Editing a minibinder against a Methanosarcina TPD domain

The surface that the binder covered on this target, a TPD domain-containing protein from Methanosarcina, had two parts. One was a short stretch rich in aromatic residues near the start of the chain. The other was a helical face carrying a leucine, a histidine and a tyrosine among charged side chains. Every structure and outcome described here is a model's prediction, plausible but never checked by measurement.

The target sequence was: MRKEIGKALDADYFFSPRAHEMQCKKGEMGEGIIQRWLDDRNISYCTEAEIRAHGDGKTPDFVLSDPICIEDHMVRWIESKALFGDELEHKHYAKKQFGEYANIFGEGMVVYWYGYLEDLPSEGEGYLVKDHSFFEEYKEQTDELFNYLVYW

The starting binder, 69 residues long, was: MSEAEREFRAAVELVAREGGLDPERVETRFREALADLDEIEDVVFEGLPFLTPEQKRRALDALREMAAQ

Co-folded model of the target and the binder:
């Protein structure tokens, strides 16, 4: 019952087709920056779409073929969120996604493109939290995303 | 009408206004979500991207209070 209802909600997000298109565009822009960042570094990865075609369940936006070291963490997955990471948003997605990814795939990195609260609990979570400032080389792309409407 | 019902209707109106949505459709969907607290959370955080963080908090609180009736 609950999972079927949850799937119906996910499939039926769209009381507003325009709002859906805008949110999808923001998500694509964020994922595109990460993909370019990985490609420029010749880091091998599978995207969520590629993983879903071969398996079940929720998967990170990117799963790295070999882990990379970021701030002494061996990062194996990256998740892009085109939203601001406040306490409630982070708690929700940590419960629904990031915690599970850390358990299944190992250490990861979460990117809140519009920033996040300075004191978010991240110690011991199994993933790093970053925003657009981590991607300074891609300022043109991050500026475009950052200047896109955050709220309607 | 209870305070929870009043806040619930205010949340419906807020969401309909901010999303450019039919209030009757919003109310129907919200009432379906009241059966499950995790469903409420999913609807607010994943279904209402056009709300500000404070608006999401208000909607979440309103739905949770209504579900507790």
């Amino acid at each position: 019952m609950r999972k079927e209802i949850g799937k119906a909600l996910d499939a039926d997000y769209f009381f507003s087709p325009r709002a859906h298109e805008m949110q999808c565009k923001k998500g694509e822009m964020g994922e595109g920056i990460i993909q370019r960042w990985l490609d420029d570094r010749n880091i091998s990865y599978c995207t969520e779409a590629e993983i879903r075609a071969h398996g079940d369940g929720k998967t990170p936006d990117f799963v790295l073929s070999d882990p990379i070291c970021i701030e002494d963490h061996m990062v194996r997955w990256i998740e892009s969120k085109a939203l601001f990471g406040d306490e409630l948003e982070h708690k929700h997605y940590a419960k629904k996604q990031f915690g599970e990814y850390a358990n299944i795939f190992g250490e990861g990195m979460v990117v809140y493109w519009y920033g996040y609260l300075e004191d978010l609990p991240s110690e011991g979570e199994g993933y790093l939290v970053k925003d657009h400032s981590f991607f300074e080389e891609y300022k043109e792309q991050t500026d475009e995303l950052f200047n896109y409407l955050v709220y309607w | 009408m209870s305070e929870a019902e009043r806040e619930f209707r205010a949340a419906v109106e807020l969401v309909a206004r901010e999303g450019g949505l039919d209030p009757e459709r919003v109310e129907t969907r919200f009432r379906e979500a009241l059966a499950d607290l995790d469903e409420i959370e999913d609807v607010v955080f994943e279904g209402l991207p056009f709300l500000t963080p404070e608006q999401k908090r208000r909607a979440l609180d309103a739905l949770r209070e209504m579900a507790a009736q």

At the start, binder Phe45 in helix 3 lay against target Leu88, Glu89 and His92, with a backbone hydrogen bond to Tyr93. Acidic residues on that helix paired with target Lys95 and Lys96, while binder Lys56 in helix 4 paired with target Glu89. Each candidate was made from the best design so far and compared with it. In what follows, edited residues are the binder's and the partners they touch are the target's.

The first candidate changed Leu21 to Ala and Arg29 to Gln. Leu21, in a loop, had rested on target Phe15 and Ser16, and Arg29, in helix 2, on Phe15. The result was a predicted gain in affinity, and both edits were kept. The binder shifted, so that Ala21 grazed target Phe14, Gln29 lay against Tyr13, and binder Phe50 reached Phe15. Smaller side chains may have let the aromatic stretch settle differently, though neither edit could be credited alone.

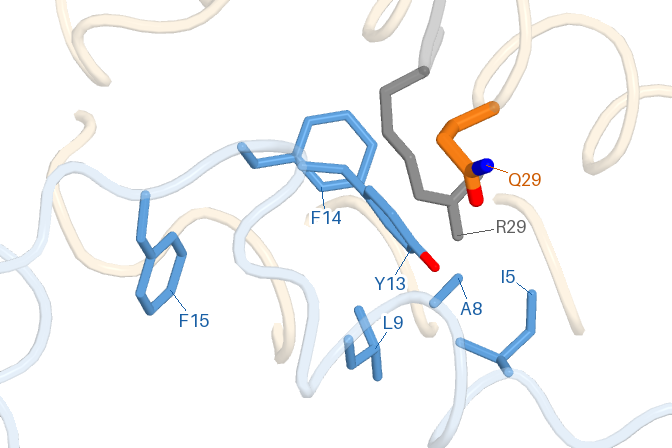
Arg29 to Gln near target Tyr13, Phe14 and Phe15, with the old side chain gray, the new one orange and target residues blue. Each close-up shows one of several predicted models, with close polar atoms joined by dashes; a bond that most other predictions lack is treated as absent in the text.

Next came Glu18 to Arg, Ala21 to Val and Glu46 to Leu. Glu18 in helix 1 had no lasting partner, and Ala21 only grazed Phe14. Glu46 in helix 3 had a salt bridge to target Lys58, a hydrogen bond to His92, and packing against His92 and Tyr93. These edits greatly weakened predicted binding, and the model could no longer place the binder reliably. Leucine cannot make the polar bonds of Glu46, which was one plausible cause.

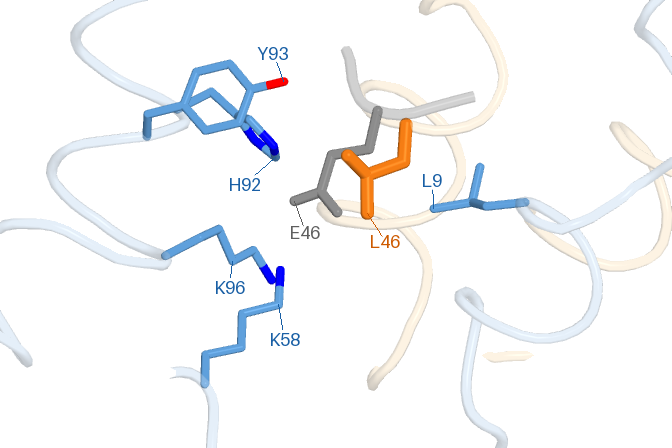
Glu46 to Leu, with target Lys58, His92 and Tyr93.

Val43 to Leu was then tried alone, at a helix 3 position that touched target Leu9. The predicted strength of binding shrank, and the edit was set aside. Leu43 lay against Phe14 instead, and binder Glu41 gained a hydrogen bond to His92. These contacts did not explain the loss.

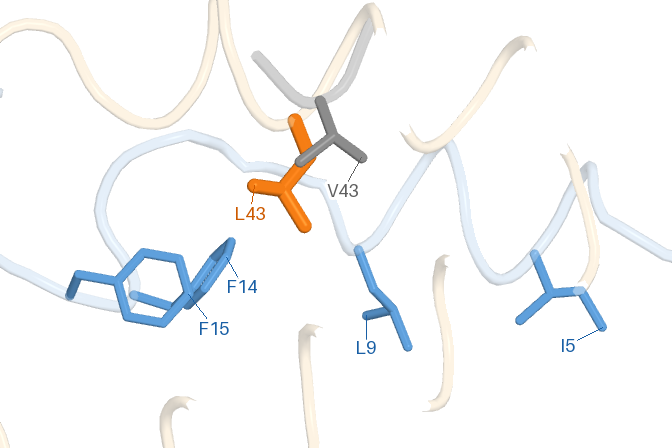
Val43 to Leu, with target Leu9, Phe14 and Phe15.

Another candidate combined Val43 to Leu with Glu41 to Ser. Val43 touched Leu9, while Glu41, also in helix 3, leaned on target His92 and formed a salt bridge with Lys95. The computed verdict was strongly detrimental, with no dependable binding mode. Since Leu43 alone had cost less, this version of the binder may have relied on the glutamate's reach and charge.

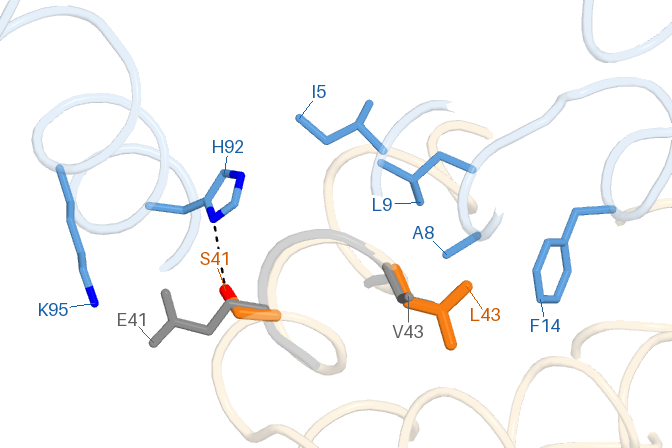
Val43 to Leu and Glu41 to Ser, with target Leu9, Phe14, His92 and Lys95.

Glu41 to Ile, on its own, replaced that same partner of His92 and Lys95. Predicted binding deteriorated sharply, leaving the binder's position uncertain. A branched hydrocarbon can neither pair with lysine nor hydrogen bond to histidine, so it probably suited this polar spot poorly.

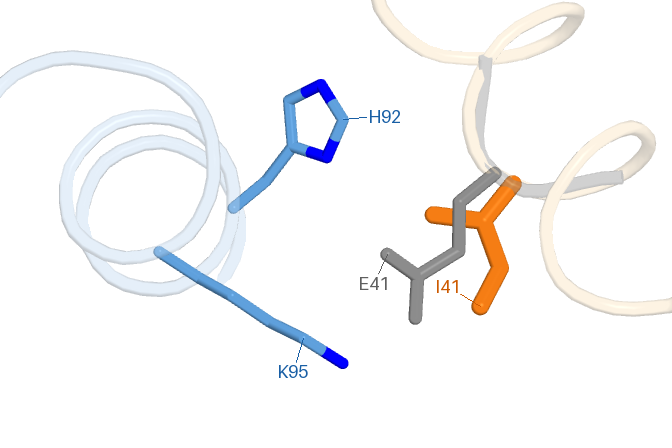
Glu41 to Ile, with target His92 and Lys95.

Asp38 to Ser, Phe50 to Tyr and Leu51 to Gln came together. Asp38 in helix 3 had paired with target Lys96, while in the following loop Phe50 rested on Phe15 and Leu51 brushed Trp152. The outcome was a large loss of predicted affinity, without a credible complex. The candidate had both removed a charge and made a greasy loop more polar, and either could have mattered.

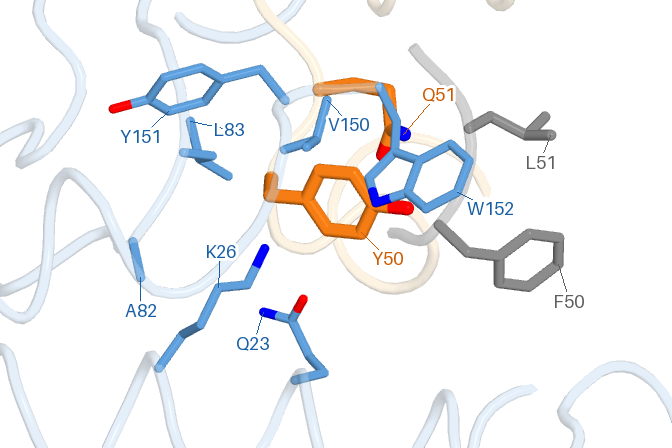
Phe50 to Tyr and Leu51 to Gln, with target Gln23, Leu83 and Trp152.

The next edits were Arg25 to Glu, Val43 to Leu and Leu60 to Tyr. Arg25 in helix 2 had brushed target Tyr13, Val43 touched Leu9, and Leu60 in helix 4 had no regular contact. Together they strengthened predicted binding and were carried forward. Glu25 had no steady partner, Leu43 now met Phe15, and Tyr60 reached Leu88. The longer side chains plausibly added hydrophobic cover to both parts of the site. Leu43 had been unfavorable alone, so its value apparently depended on its company.

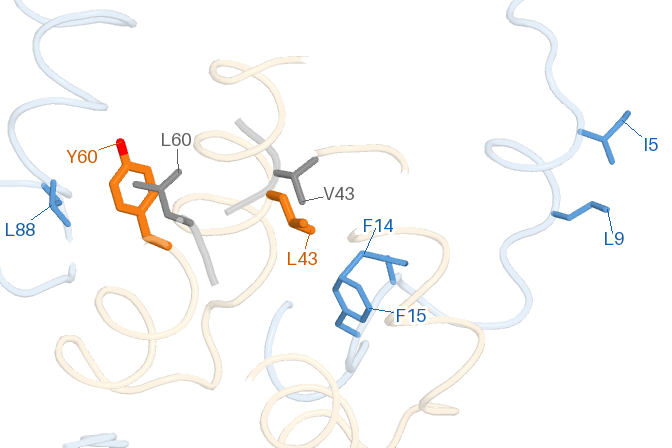
Val43 to Leu and Leu60 to Tyr, with target Phe14, Phe15 and Leu88.

Asp38 to Tyr, Gly47 to Phe and Arg57 to Tyr followed. Asp38 now paired with target Lys95, Gly47 in helix 3 skimmed Phe14 and Phe15, and Arg57 in helix 4 lay on Leu88. The predicted strength of binding fell steeply, and no trustworthy arrangement emerged. The lost salt bridge was one suspect, and crowding from a ring in place of glycine was another.

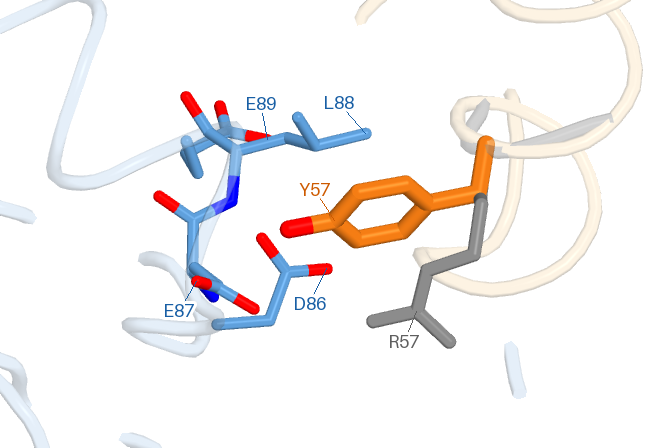
Arg57 to Tyr, with target Asp86, Leu88 and Glu89.

One candidate carried Leu43 to Val, Leu48 to Ile and Tyr60 to Gln. Leu43 and the loop residue Leu48 both pressed on target Phe15, and Tyr60 on Leu88. The model judged the set highly detrimental and could not settle on a complex. Changing the fit around both hydrophobic residues at once may have left too little to anchor the binder.

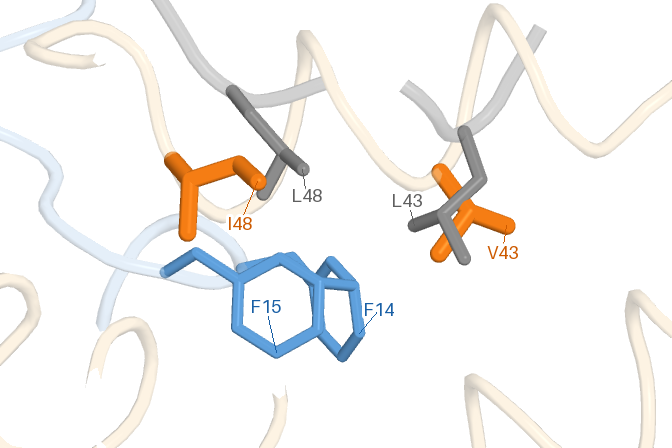
Leu43 to Val and Leu48 to Ile, with target Phe14 and Phe15.

Phe30 to Ser, Asp38 to Trp and Phe45 to Met were tried next. Phe30 in helix 2 touched target Phe15, Asp38 paired with Lys95, and Phe45 still spanned Leu88, Glu89 and His92. Modelled binding became much poorer, with no well-defined placement. Two packing rings and a charge had gone together, so the blame could not be divided.

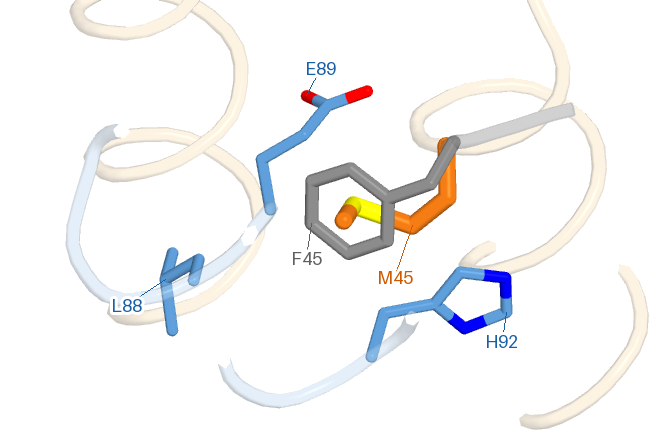
Phe45 to Met, with target Leu88, Glu89 and His92.

Asp38 to Trp was then made alone, at the salt bridge to target Lys95. Predicted affinity dropped heavily, and the binder found no reliable seat. This edit was therefore enough by itself to account for the previous result. The neighboring lysines probably favored a small acid over a bulky neutral ring, consistent with the setbacks in candidates carrying serine or tyrosine here.

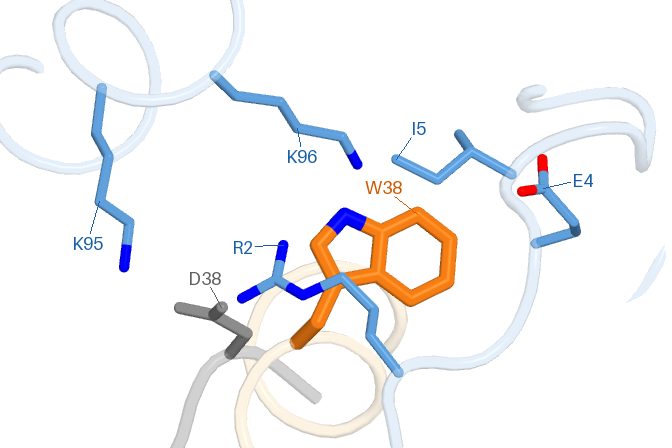
Asp38 to Trp, with target Lys95 and Lys96.

Then came Glu41 to Asp, Leu43 to Met and Gly47 to Glu. Glu41 paired with target Lys95, Leu43 touched Phe15, and Gly47 skimmed Phe14 and Phe15. The combination severely weakened predicted binding and left the geometry unresolved. The first two edits were chemically mild, so an acid beside the phenylalanines was a reasonable suspect, though it was not isolated.

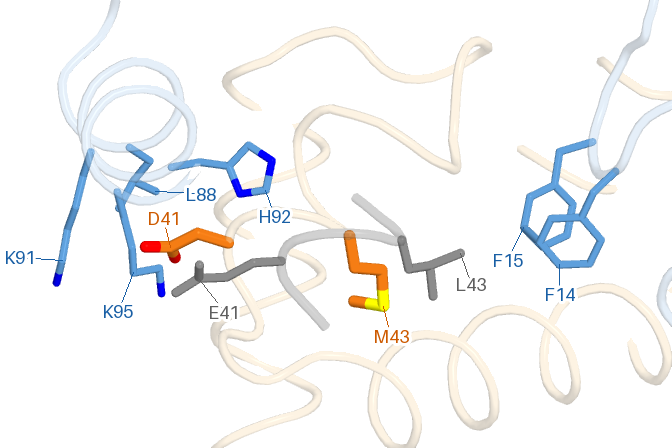
Glu41 to Asp and Leu43 to Met, with target Phe15, His92 and Lys95.

Phe50 to Leu, Arg57 to Ser and Tyr60 to Leu made up another candidate. Phe50 had covered target Phe15, Ser16 and Ala19, while Arg57 and Tyr60 shared Leu88. The expected strength of binding shrank greatly, and the model offered no convincing complex. All three replacements were smaller, which probably thinned the packing at both ends of the site.

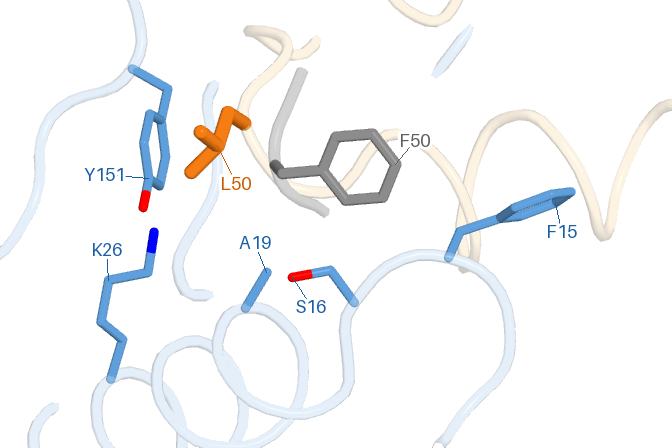
Phe50 to Leu, with target Phe15, Ser16 and Ala19.

The following edits were Gly19 to Trp, Phe45 to Ser and Leu48 to Arg. Gly19 in helix 1 sat lightly against target Phe15 and Ser16, Phe45 lay across Leu88, Glu89 and His92, and Leu48 touched Phe15. The prediction was very unfavorable, with the binder's location in doubt. Added bulk, a missing ring or a charge in a hydrophobic cluster could each have been responsible.

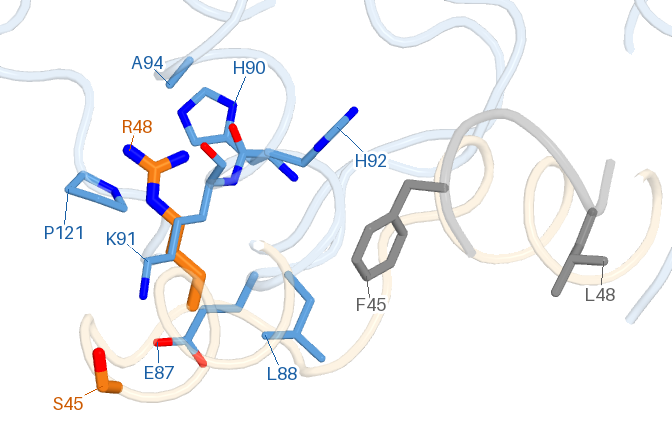
Phe45 to Ser and Leu48 to Arg, with target Leu88, Lys91 and His92.

Gln29 to Phe, Glu41 to Ala and Leu43 to Arg were made together. Gln29 by now lay on target Phe14 and Phe15, Glu41 paired with Lys95, and Leu43 touched Phe15. Predicted binding deteriorated badly, and no firm binding mode was found. Burying arginine where leucine had fitted might have been costly, although the other edits could have contributed.

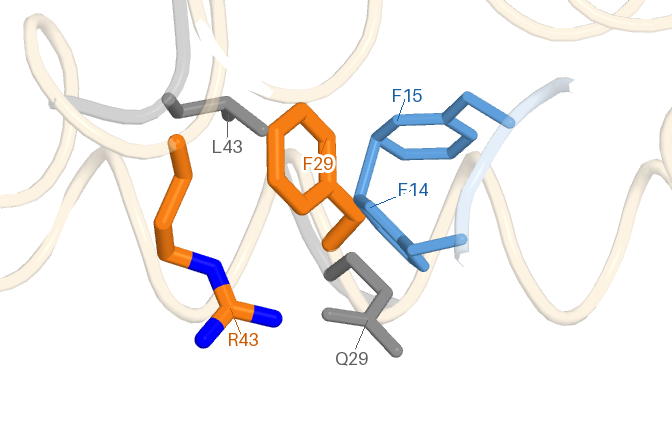
Gln29 to Phe and Leu43 to Arg, with target Phe14 and Phe15.

Glu41 to Ser was next tried alone, replacing the side chain that paired with target Lys95. Predicted affinity rose, and the serine was kept. Ser41 lightly touched His92, and binder Ala21 came to rest on Phe15. A small polar residue may have allowed closer seating while Asp38 remained available to the lysine. The earlier candidate with Ser41 and Leu43 had lacked Glu25 and Tyr60, so one or both of those apparently made the serine acceptable.

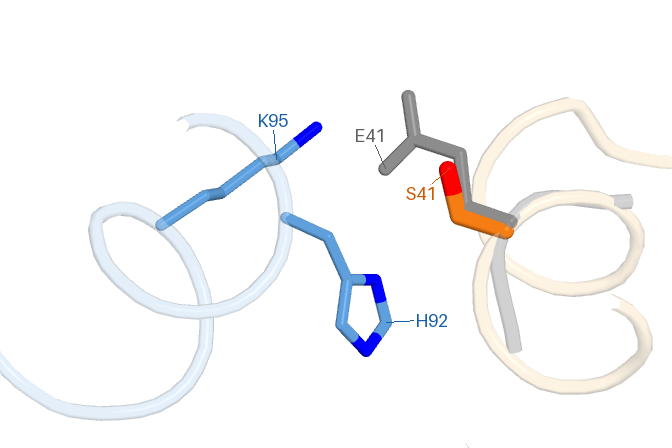
Glu41 to Ser, with target His92 and Lys95.

Gly19 to Arg altered the helix 1 residue lying lightly against target Phe15 and Ser16. It weakened predicted binding drastically, and the complex could not be modelled with confidence. As may have been true of tryptophan, there was probably no room for a large side chain, or the end of the helix needed glycine's backbone freedom.

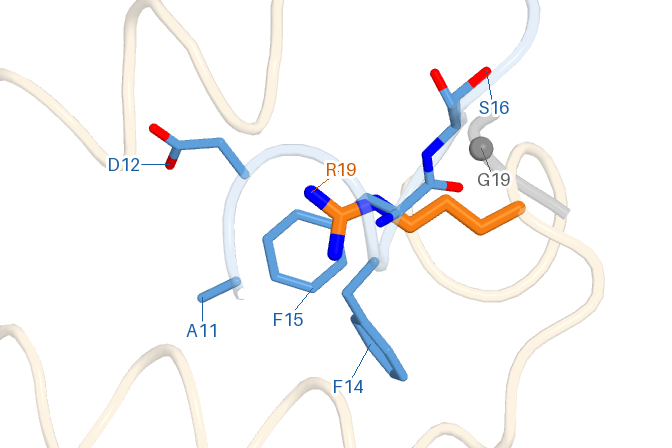
Gly19 to Arg, with target Phe14, Phe15 and Ser16.

A further candidate combined Gln29 to Arg, Arg58 to Gln and Glu65 to Ala. Gln29 lay on target Phe14 and Phe15, while the other two, in helix 4, had no lasting partners. The predicted strength of binding grew, and all three edits were kept. The restored Arg29 lay against Phe15, where its long side chain could cover the ring, while Gln58 and Ala65 made no steady contact. The contacts did not reveal which edit helped.

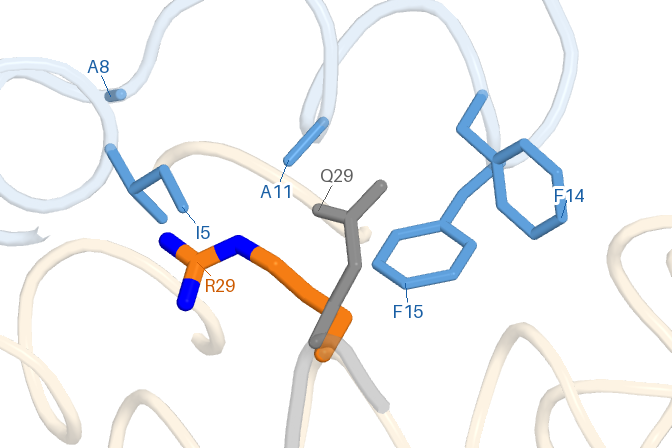
Gln29 to Arg, with target Ala11, Phe14 and Phe15.

That candidate was the best design overall, predicted to bind far better than the start and with a confidently modelled interface. It retained Ala21, Glu25, Ser41, Leu43, Gln58, Tyr60 and Ala65, with position 29 back at arginine.

Its sequence was: MSEAEREFRAAVELVAREGGADPEEVETRFREALADLDEISDLVFEGLPFLTPEQKRQAYDALRAMAAQ

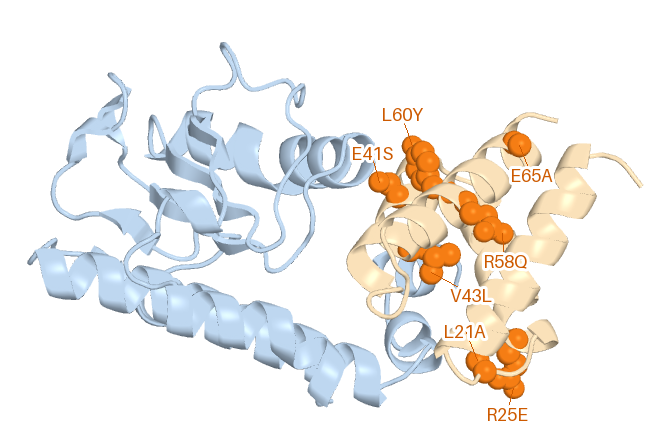
The final complex, with the target pale blue, the binder pale orange and side chains differing from the start as orange spheres.

The predictions favored a binder that enclosed target Phe15 in hydrocarbon, supplied in the end by binder Val15, Val26, Leu48, Phe50 and the long side chain of Arg29. On the helical face, they favored the ring of binder Phe45 across target Leu88, Glu89 and His92, with binder Arg57 and Tyr60 also covering Leu88. The polar surroundings suited complementary partners: binder Asp38 and Asp42 for target Lys95 and Lys96, binder Lys56 for target Glu89, and binder Ser41 and Glu46 for hydrogen bonds to target His92.

The clearest things to avoid, each tested alone, were arginine at binder position 19, tryptophan at 38 and isoleucine at 41. Evidence from grouped edits also argued against shrinking the aromatic residues, replacing Gly47 or putting charge at 43 or 48. Leu43 and Ser41 belonged to the best design only in the company of other edits, so the predictions favored judging each side chain within the design that would carry it.